# A nanobody against the ribosomal silencing factor RsfS

The site on RsfS from a Clostridiales bacterium posed a problem of mixed chemistry. Aromatic rings and leucines, spread over helices and strands, lay beside acidic side chains and exposed backbone, so a binder had to cover oily surface while accommodating groups that would otherwise bond to water.

Target sequence: MTTKQIAKTALNAVLDRKAADIALLRVTKLTTLADYYIICTGSSNTQLRAISDAVDEALSKKYGLEPKSVEGYRSASWILQDYGSVIVHIFKDDARQFYDLERLWADAQKLDVEAFLASTDAEEEDADA

Starting nanobody: QVQLQESGGGLEQAGDSLRLSCAASGLISIFSAMGWFRQAPGKEREFVAYILLLNGRTYYTNSVKGRFTISRDNAKNTVYLQMNSLKPEDTAVYYCARWGPGVLDFREEDADYWGQGTQVTVSS

Backbone model:
């Protein structure tokens, strides 16, 4: 699987759980931590955990991919779900405003989520070259 | 698995300065916060300061504001507490703490890693 395939699967999972204010950032040139950040908002601790579980289930089912780590799951104010090349950040609104990750990566390429999901995997699957 | 180790404590006179260090071993995410609590004999442990490792945002309890400065060196996995204009009331064991992502209030019960503490004694 490619990094784009991982990001698309995670994005679909957060959408399926009705996450709000979804942002997709390409951070490859700004940090060595990841290639993509997916940032989204849930309305309650329960919804944050449901979003996290959906991402975990979707990637496990489709690619057998488990997160390297999950932090903040218990308190569910900010869940950080790390897949290496893709990091999923699931926030309650007050935590999202407090930590303000998007401001720190304001120079990142903010990708159009709908266009990204509609694009073919073939353009990003060409790791066999 | 993270281990925190404080250093730099000692005996000082009022008005003097002291710098505490907290070195983290193991992986500390840059999405962490780190900070300091202190406990005087017979008293409850109290919050002193925190710093967000990602952006350096800080917060101080009122009694140390303007006298203490918390800072970080992410390359060394170390947080510092510069304590200026020390007062006898600053006498305590100082503990380093780490909070994972998602903590907003930085309460004692929300910290997931603690150091063993370093003694600071300020004589009048």
């Amino acid at each position: 699987m490619t990094t784009k395939q991982i990001a698309k699967t995670a994005l679909n999972a957060v959408l399926d759980r009705k996450a709000a204010d979804i942002a997709l950032l390409r951070v490859t040139k700004l940090t060595t931590l990841a290639d993509y950040y997916i940032i989204c908002t849930g309305s309650s601790n329960t919804q944050l955990r449901a979003i996290s579980d959906a991402v975990d289930e979707a990637l496990s089912k489709k690619y057998g991919l488990e997160p390297k780590s999950v932090e903040g799951y218990r308190s569910a104010s900010w869940i950080l779900q790390d897949y290496g090349s893709v990091i999923v950040h699931i926030f309650k609104d007050d935590a999202r405003q407090f930590y303000d990750l998007e401001r720190l990566w304001a120079d990142a390429q903010k990708l159009d989520v709908e266009a990204f999901l509609a694009s073919t995997d073939a353009e990003e699957e060409d790791a066999d070259a | 698995q993270v281990q925190l180790q404080e250093s730099g404590g000692g005996l000082e006179q009022a008005g003097d300065s002291l710098r505490l260090s907290c070195a983290a071993s193991g992986l500390i995410s840059i999405f962490s916060a780190m900070g300091w609590f202190r406990q005087a004999p017979g008293k409850e442990r109290e919050f002193v300061a925190y710093i967000l490792l990602l952006n350096g945002r800080t917060y101080y309890t009122n009694s140390v504001k303007g006298r203490f400065t918390i800072s970080r060196d992410n390359a060394k996995n170390t947080v510092y507490l510069q304590m200026n204009s020390l007062k006898p009331e600053d006498t305590a064991v100082y503990y380093c703490a780490r909070w994972g992502p998602g903590v907003l209030d930085f309460r004692e019960e929300d910290a997931d890693y603690w150091g063993q503490g370093t003694q600071v004694t300020v004589s009048s």

All structures and outcomes here came from computer prediction, not from an assay. Each trial applied one or more swaps to the incumbent, the best design so far. Residues were numbered sequentially along each chain, not by an antibody scheme.

## CDR3 and the aromatic surface

Trial 1 made the swap W99L in CDR3, where the binder's tryptophan had no consistent contact with the target. As a result, predicted affinity fell. The variant could not be placed reliably on RsfS. Contacts did not explain this, though the ring may have supported the loop's shape.

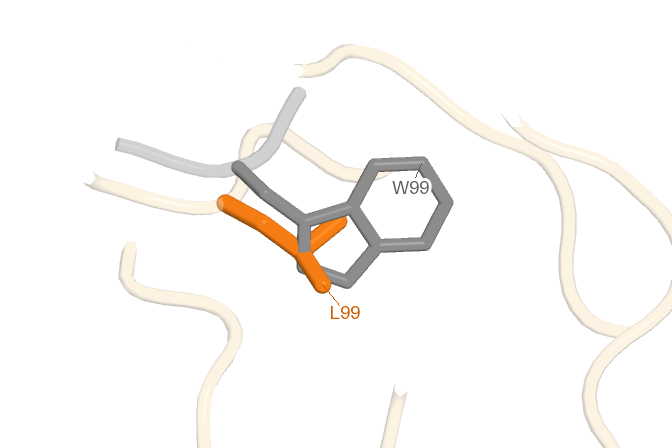
W99L, with the old side chain gray and the new one orange; target residues, blue in close-ups, were too distant to draw. The close-ups each come from a single predicted structure, whose polar contacts are dashed; a bond that most other predictions lack is treated as absent in the text.

Trial 2 replaced the same tryptophan with a smaller ring, W99F. In silico, affinity was on par with the incumbent, which was retained. The phenylalanine likewise made no lasting contact, and binder F31 lost its contact with target L33. Set beside the leucine result, this suggested a structural role for an aromatic residue here.

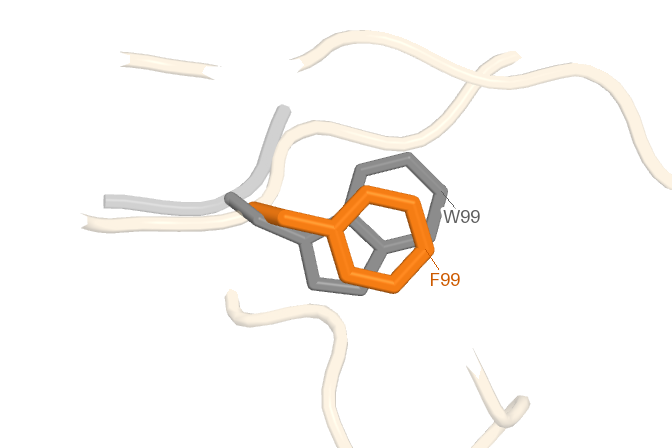
W99F, with no target residue near enough to draw.

Trial 3, F106Y, added a hydroxyl to a binder ring that rested against target F98. With it in place, the binder was predicted to fall far short of the incumbent. No dependable bound structure emerged, perhaps because the hydroxyl would have been buried without a partner.

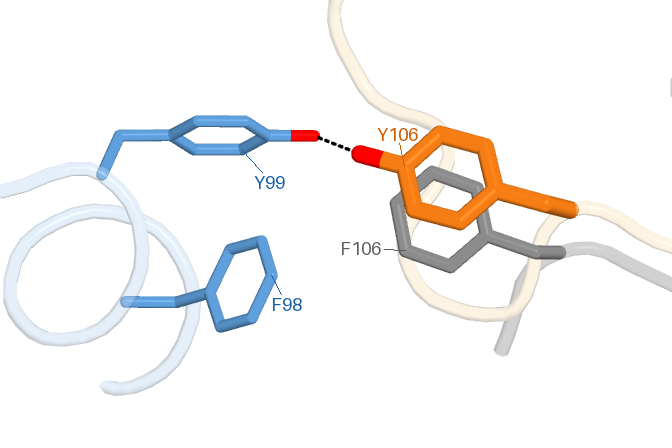
F106Y beside target F98 and Y99.

Trial 4, G102Y, replaced a binder glycine that only grazed target S77, W78 and Y99. The computed verdict was greatly reduced binding. The complex became uncertain, possibly because the ring had no room or the loop needed glycine's backbone freedom.

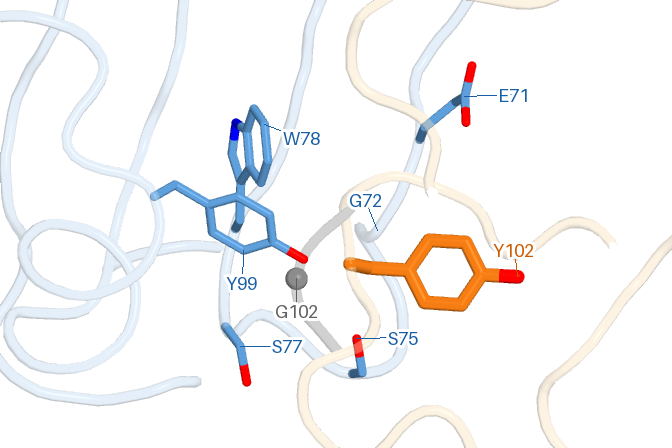
G102Y among target E71, S77, W78 and Y99.

Trial 5, P101V, changed a binder proline lying against target E71, W78 and L80. The predicted effect on binding was neutral, and proline stayed. Valine covered the same three residues, while binder L104 gained contact with target Y99. Another small hydrocarbon could apparently stand in for the proline ring.

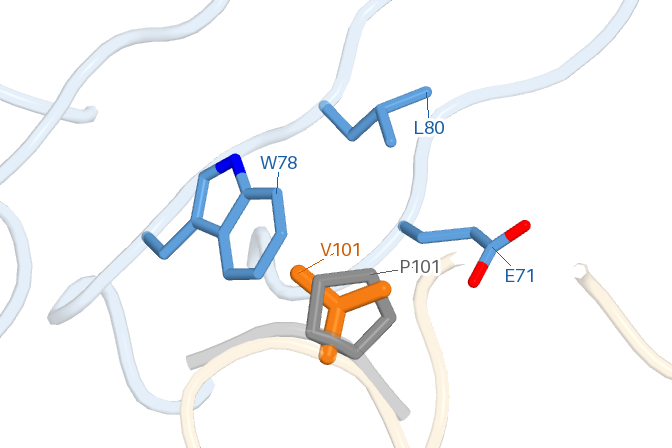
P101V against target E71, W78 and L80.

## The edge of CDR2 and the middle of CDR3

Trial 6, N55F, altered a CDR2 asparagine that touched target L104. Predicted affinity was neither gained nor lost, and the swap was set aside. Phenylalanine reached target L101 as well as L104, but binder F31 parted from target L33, so the changes may have cancelled.

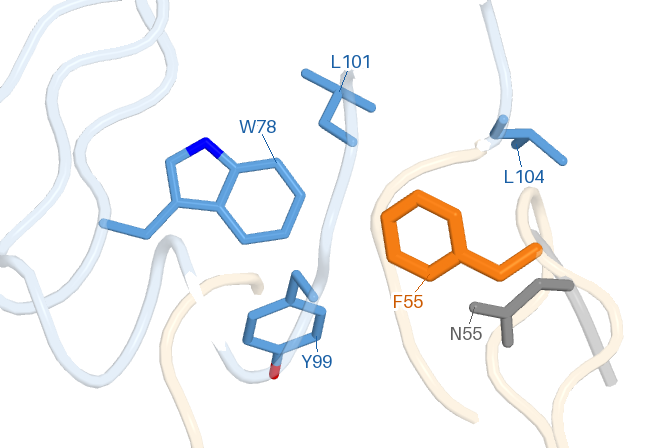
N55F near target W78, Y99, L101 and L104.

Trial 7, G102D, returned to the binder glycine beside target S77, W78 and Y99. In silico, affinity declined steeply relative to the incumbent. No reliable binding mode was found. Since an acid and an aromatic had both fared badly, space or backbone shape seemed a likelier cause than charge alone.

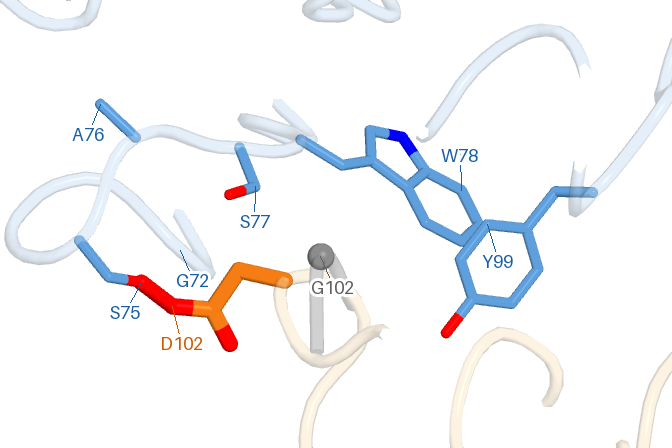
G102D among target S75, S77, W78 and Y99.

Trial 8, P101D, put an acid where the binder's proline met target E71, W78 and L80. With aspartate in place, the modelled binder bound far more weakly than the incumbent. Its position was unresolved, but a carboxylate would plausibly have been repelled by E71 and poorly solvated against the other two.

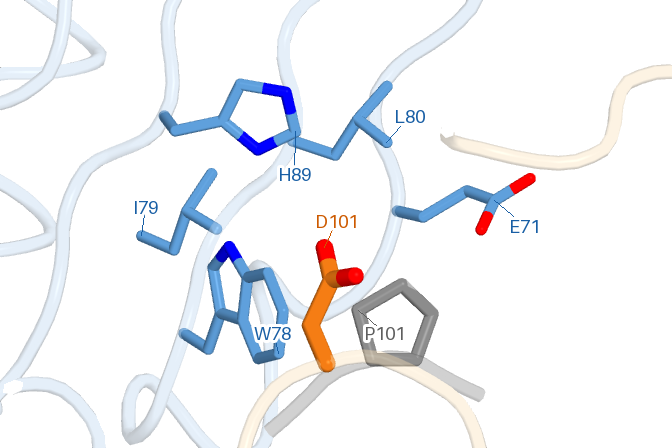
P101D near target E71, W78, L80 and H89.

Trial 9, V103F, enlarged a binder residue whose backbone formed a hydrogen bond to target Y99. The computed verdict was improved binding, and the variant became the incumbent. The hydrogen bond persisted and no new contact appeared, so the contacts left the gain unexplained.

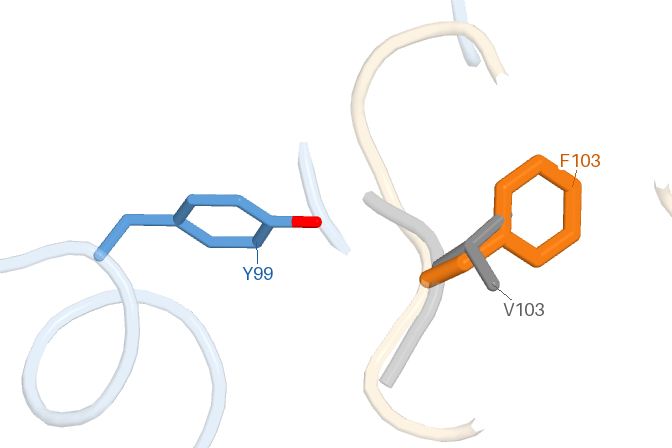
V103F beside target Y99.

## Side chains facing the helices and strands

Trial 10 combined L54F+L104I. Binder L54 had touched target L101, L104 and W105, while binder L104 had touched target D94, A95 and F98. For this pair, the binding prediction was neutral, and neither swap was kept. F54 exchanged target W105 for Y99, and I104 retained only F98. Both positions stayed hydrophobic, which may have accounted for the tolerance, although opposing effects could not be excluded.

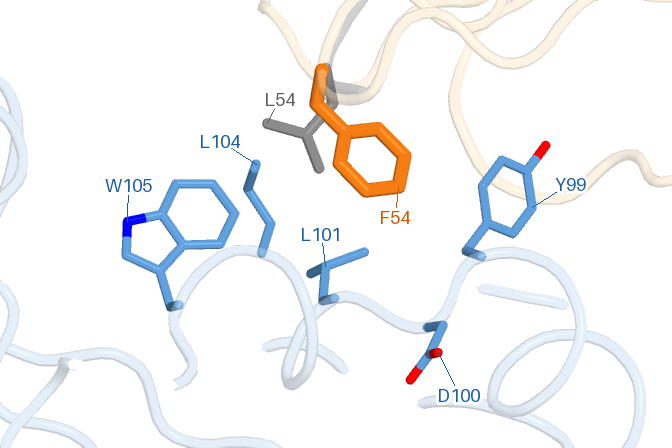
L54F among target Y99, L101, L104 and W105.

Trial 11 combined F31K+R98H. Binder F31, in CDR1, had nestled among target L33, W78, L80, H89 and W105, and binder R98 had formed a salt bridge with target E71. As a result of these swaps, much predicted affinity was lost. The variant had no trustworthy placement. A charge in an oily patch and a broken ion pair were both plausible causes, which this trial could not separate.

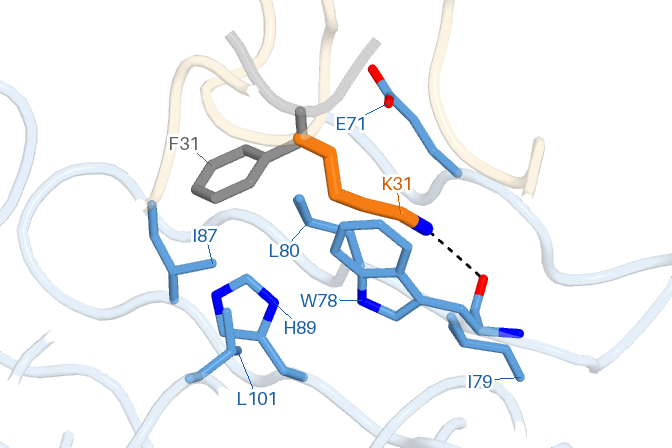
F31K near target E71, W78, L80 and H89.

Trial 12, L52F, enlarged a CDR2 leucine seated against target F98 and Y99. In silico, affinity dropped far below the incumbent's. No well-defined complex was obtained; the rigid ring was probably too bulky for the space that leucine filled.

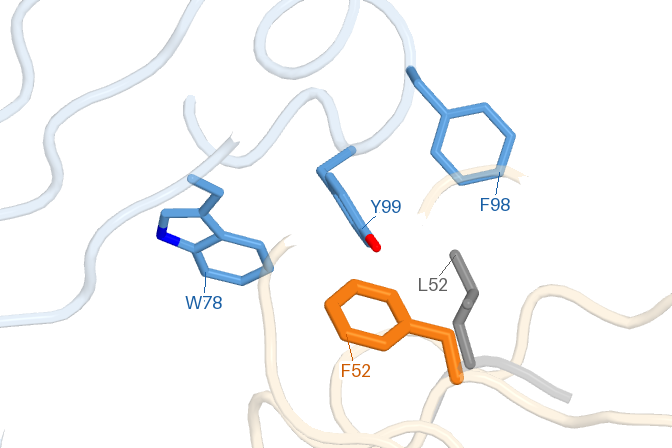
L52F beside target W78, F98 and Y99.

Trial 13, L104F, made the same chemical change at the CDR3 leucine touching target D94, A95 and F98. With it in place, the binder was predicted to underperform the incumbent. Phenylalanine met the same three residues, while binder L54 lost contact with target L101. The added bulk may have nudged the binder away from that neighbouring patch.

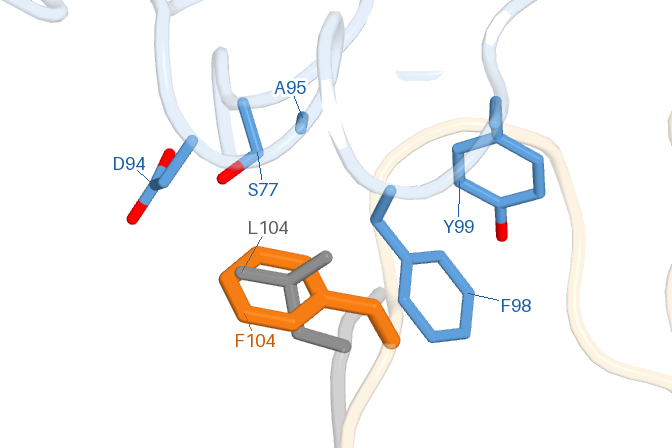
L104F against target D94, A95 and F98.

## CDR1 and CDR3 around the acidic residues

Trial 14 combined S32H+F103T. Binder S32 had made no regular contact with the target, and binder F103 had bonded to target Y99 through its backbone. The predicted verdict was stronger binding, and both swaps entered the incumbent. H32 lay against target E71 and hydrogen-bonded to it, T103 kept the backbone bond, and binder G102 gained a backbone hydrogen bond to target S77. The added polar pairings offered a likely explanation, though neither swap could be credited alone.

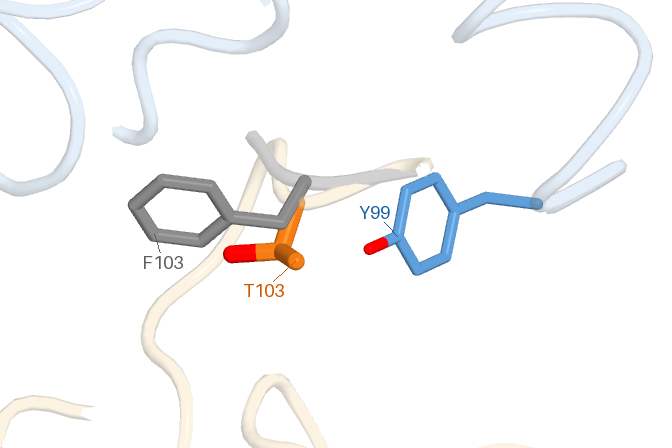
F103T beside target Y99.

Trial 15 tested L104I by itself, at a binder leucine that now touched target A95 and F98. The computed effect on binding was neutral, so leucine remained. Isoleucine contacted both and also target D94. This position seemed more tolerant of altered branching than of the larger ring tried earlier.

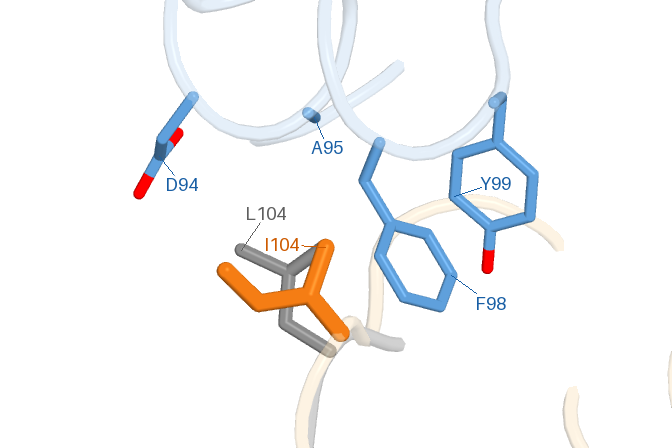
L104I near target D94, A95, F98 and Y99.

Trial 16, P101E, introduced a longer acid where the binder's proline lay on target E71, W78 and L80. As a result, predicted affinity fell sharply. Glutamate touched all three, and binder Y50 gained contact with target F98, but the new carboxylate sat close to that of E71. Repulsion probably outweighed the packing, consistent with the aspartate result.

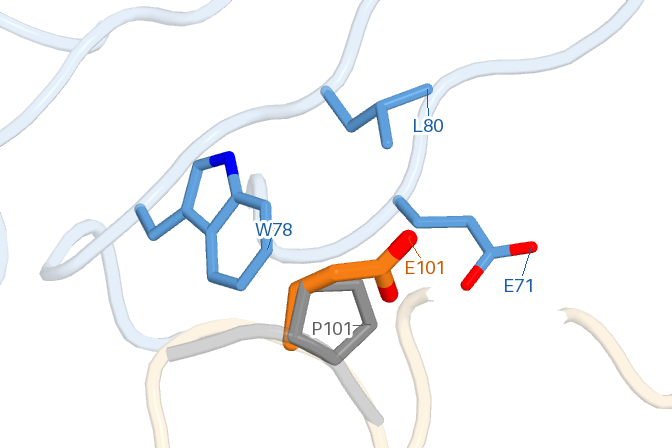
P101E against target E71, W78 and L80.

Trial 17, P101L, replaced that proline with a larger hydrocarbon, again facing target E71, W78 and L80. In silico, affinity improved over the incumbent, and the swap was kept. Leucine had the same three partners, while binder I30 no longer touched target W105 and binder H32 kept only its hydrogen bond to E71. Leucine may have filled the space better than proline or valine, without the charge of the acids.

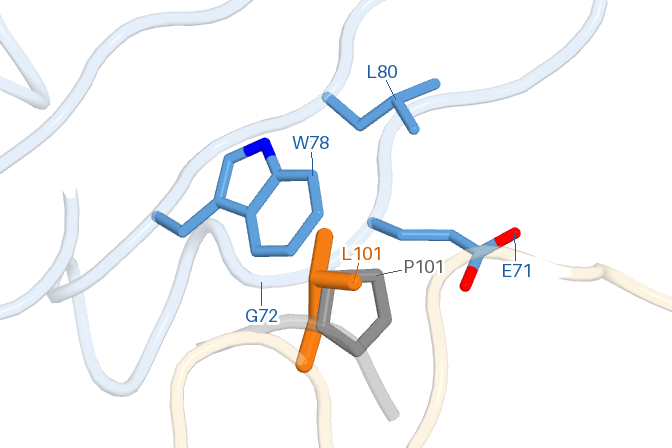
P101L among target E71, G72, W78 and L80.

## The interface as a whole

The best design came from trial 17. It differed from the start by S32H+P101L+V103T, was predicted to bind far better, and had a confidently modelled interface.

Final nanobody: QVQLQESGGGLEQAGDSLRLSCAASGLISIFHAMGWFRQAPGKEREFVAYILLLNGRTYYTNSVKGRFTISRDNAKNTVYLQMNSLKPEDTAVYYCARWGLGTLDFREEDADYWGQGTQVTVSS

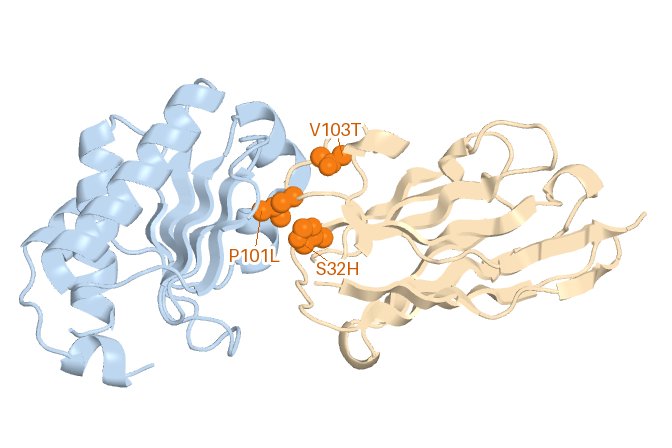
The final complex, with the target pale blue, the binder pale orange and side chains that differed from the start as orange spheres.

The predictions favored hydrophobic side chains of closely matched size. On the strands, binder F31 and L101 covered target W78 and L80, and leucine was the best residue tried at position 101. On the helices, binder Y50, L52, R57, L104 and F106 gathered around target F98, while binder L54 met target L101 and L104. Leucine suited binder position 52, leucine or isoleucine suited 104, and phenylalanine suited 106.

The favored design also supplied hydrogen bonds: binder H32 to target E71, binder R57 to the backbone of target F98, and the backbones of binder G102 and T103 to target S77 and Y99, respectively. The bond to Y99 survived with valine, phenylalanine or threonine at binder position 103.

Finally, the predictions favored keeping glycine at binder position 102 and an aromatic ring at 99. They weighed against acids at 101, phenylalanine at 52 or 104, a ring hydroxyl at 106, and the paired swap F31K+R98H.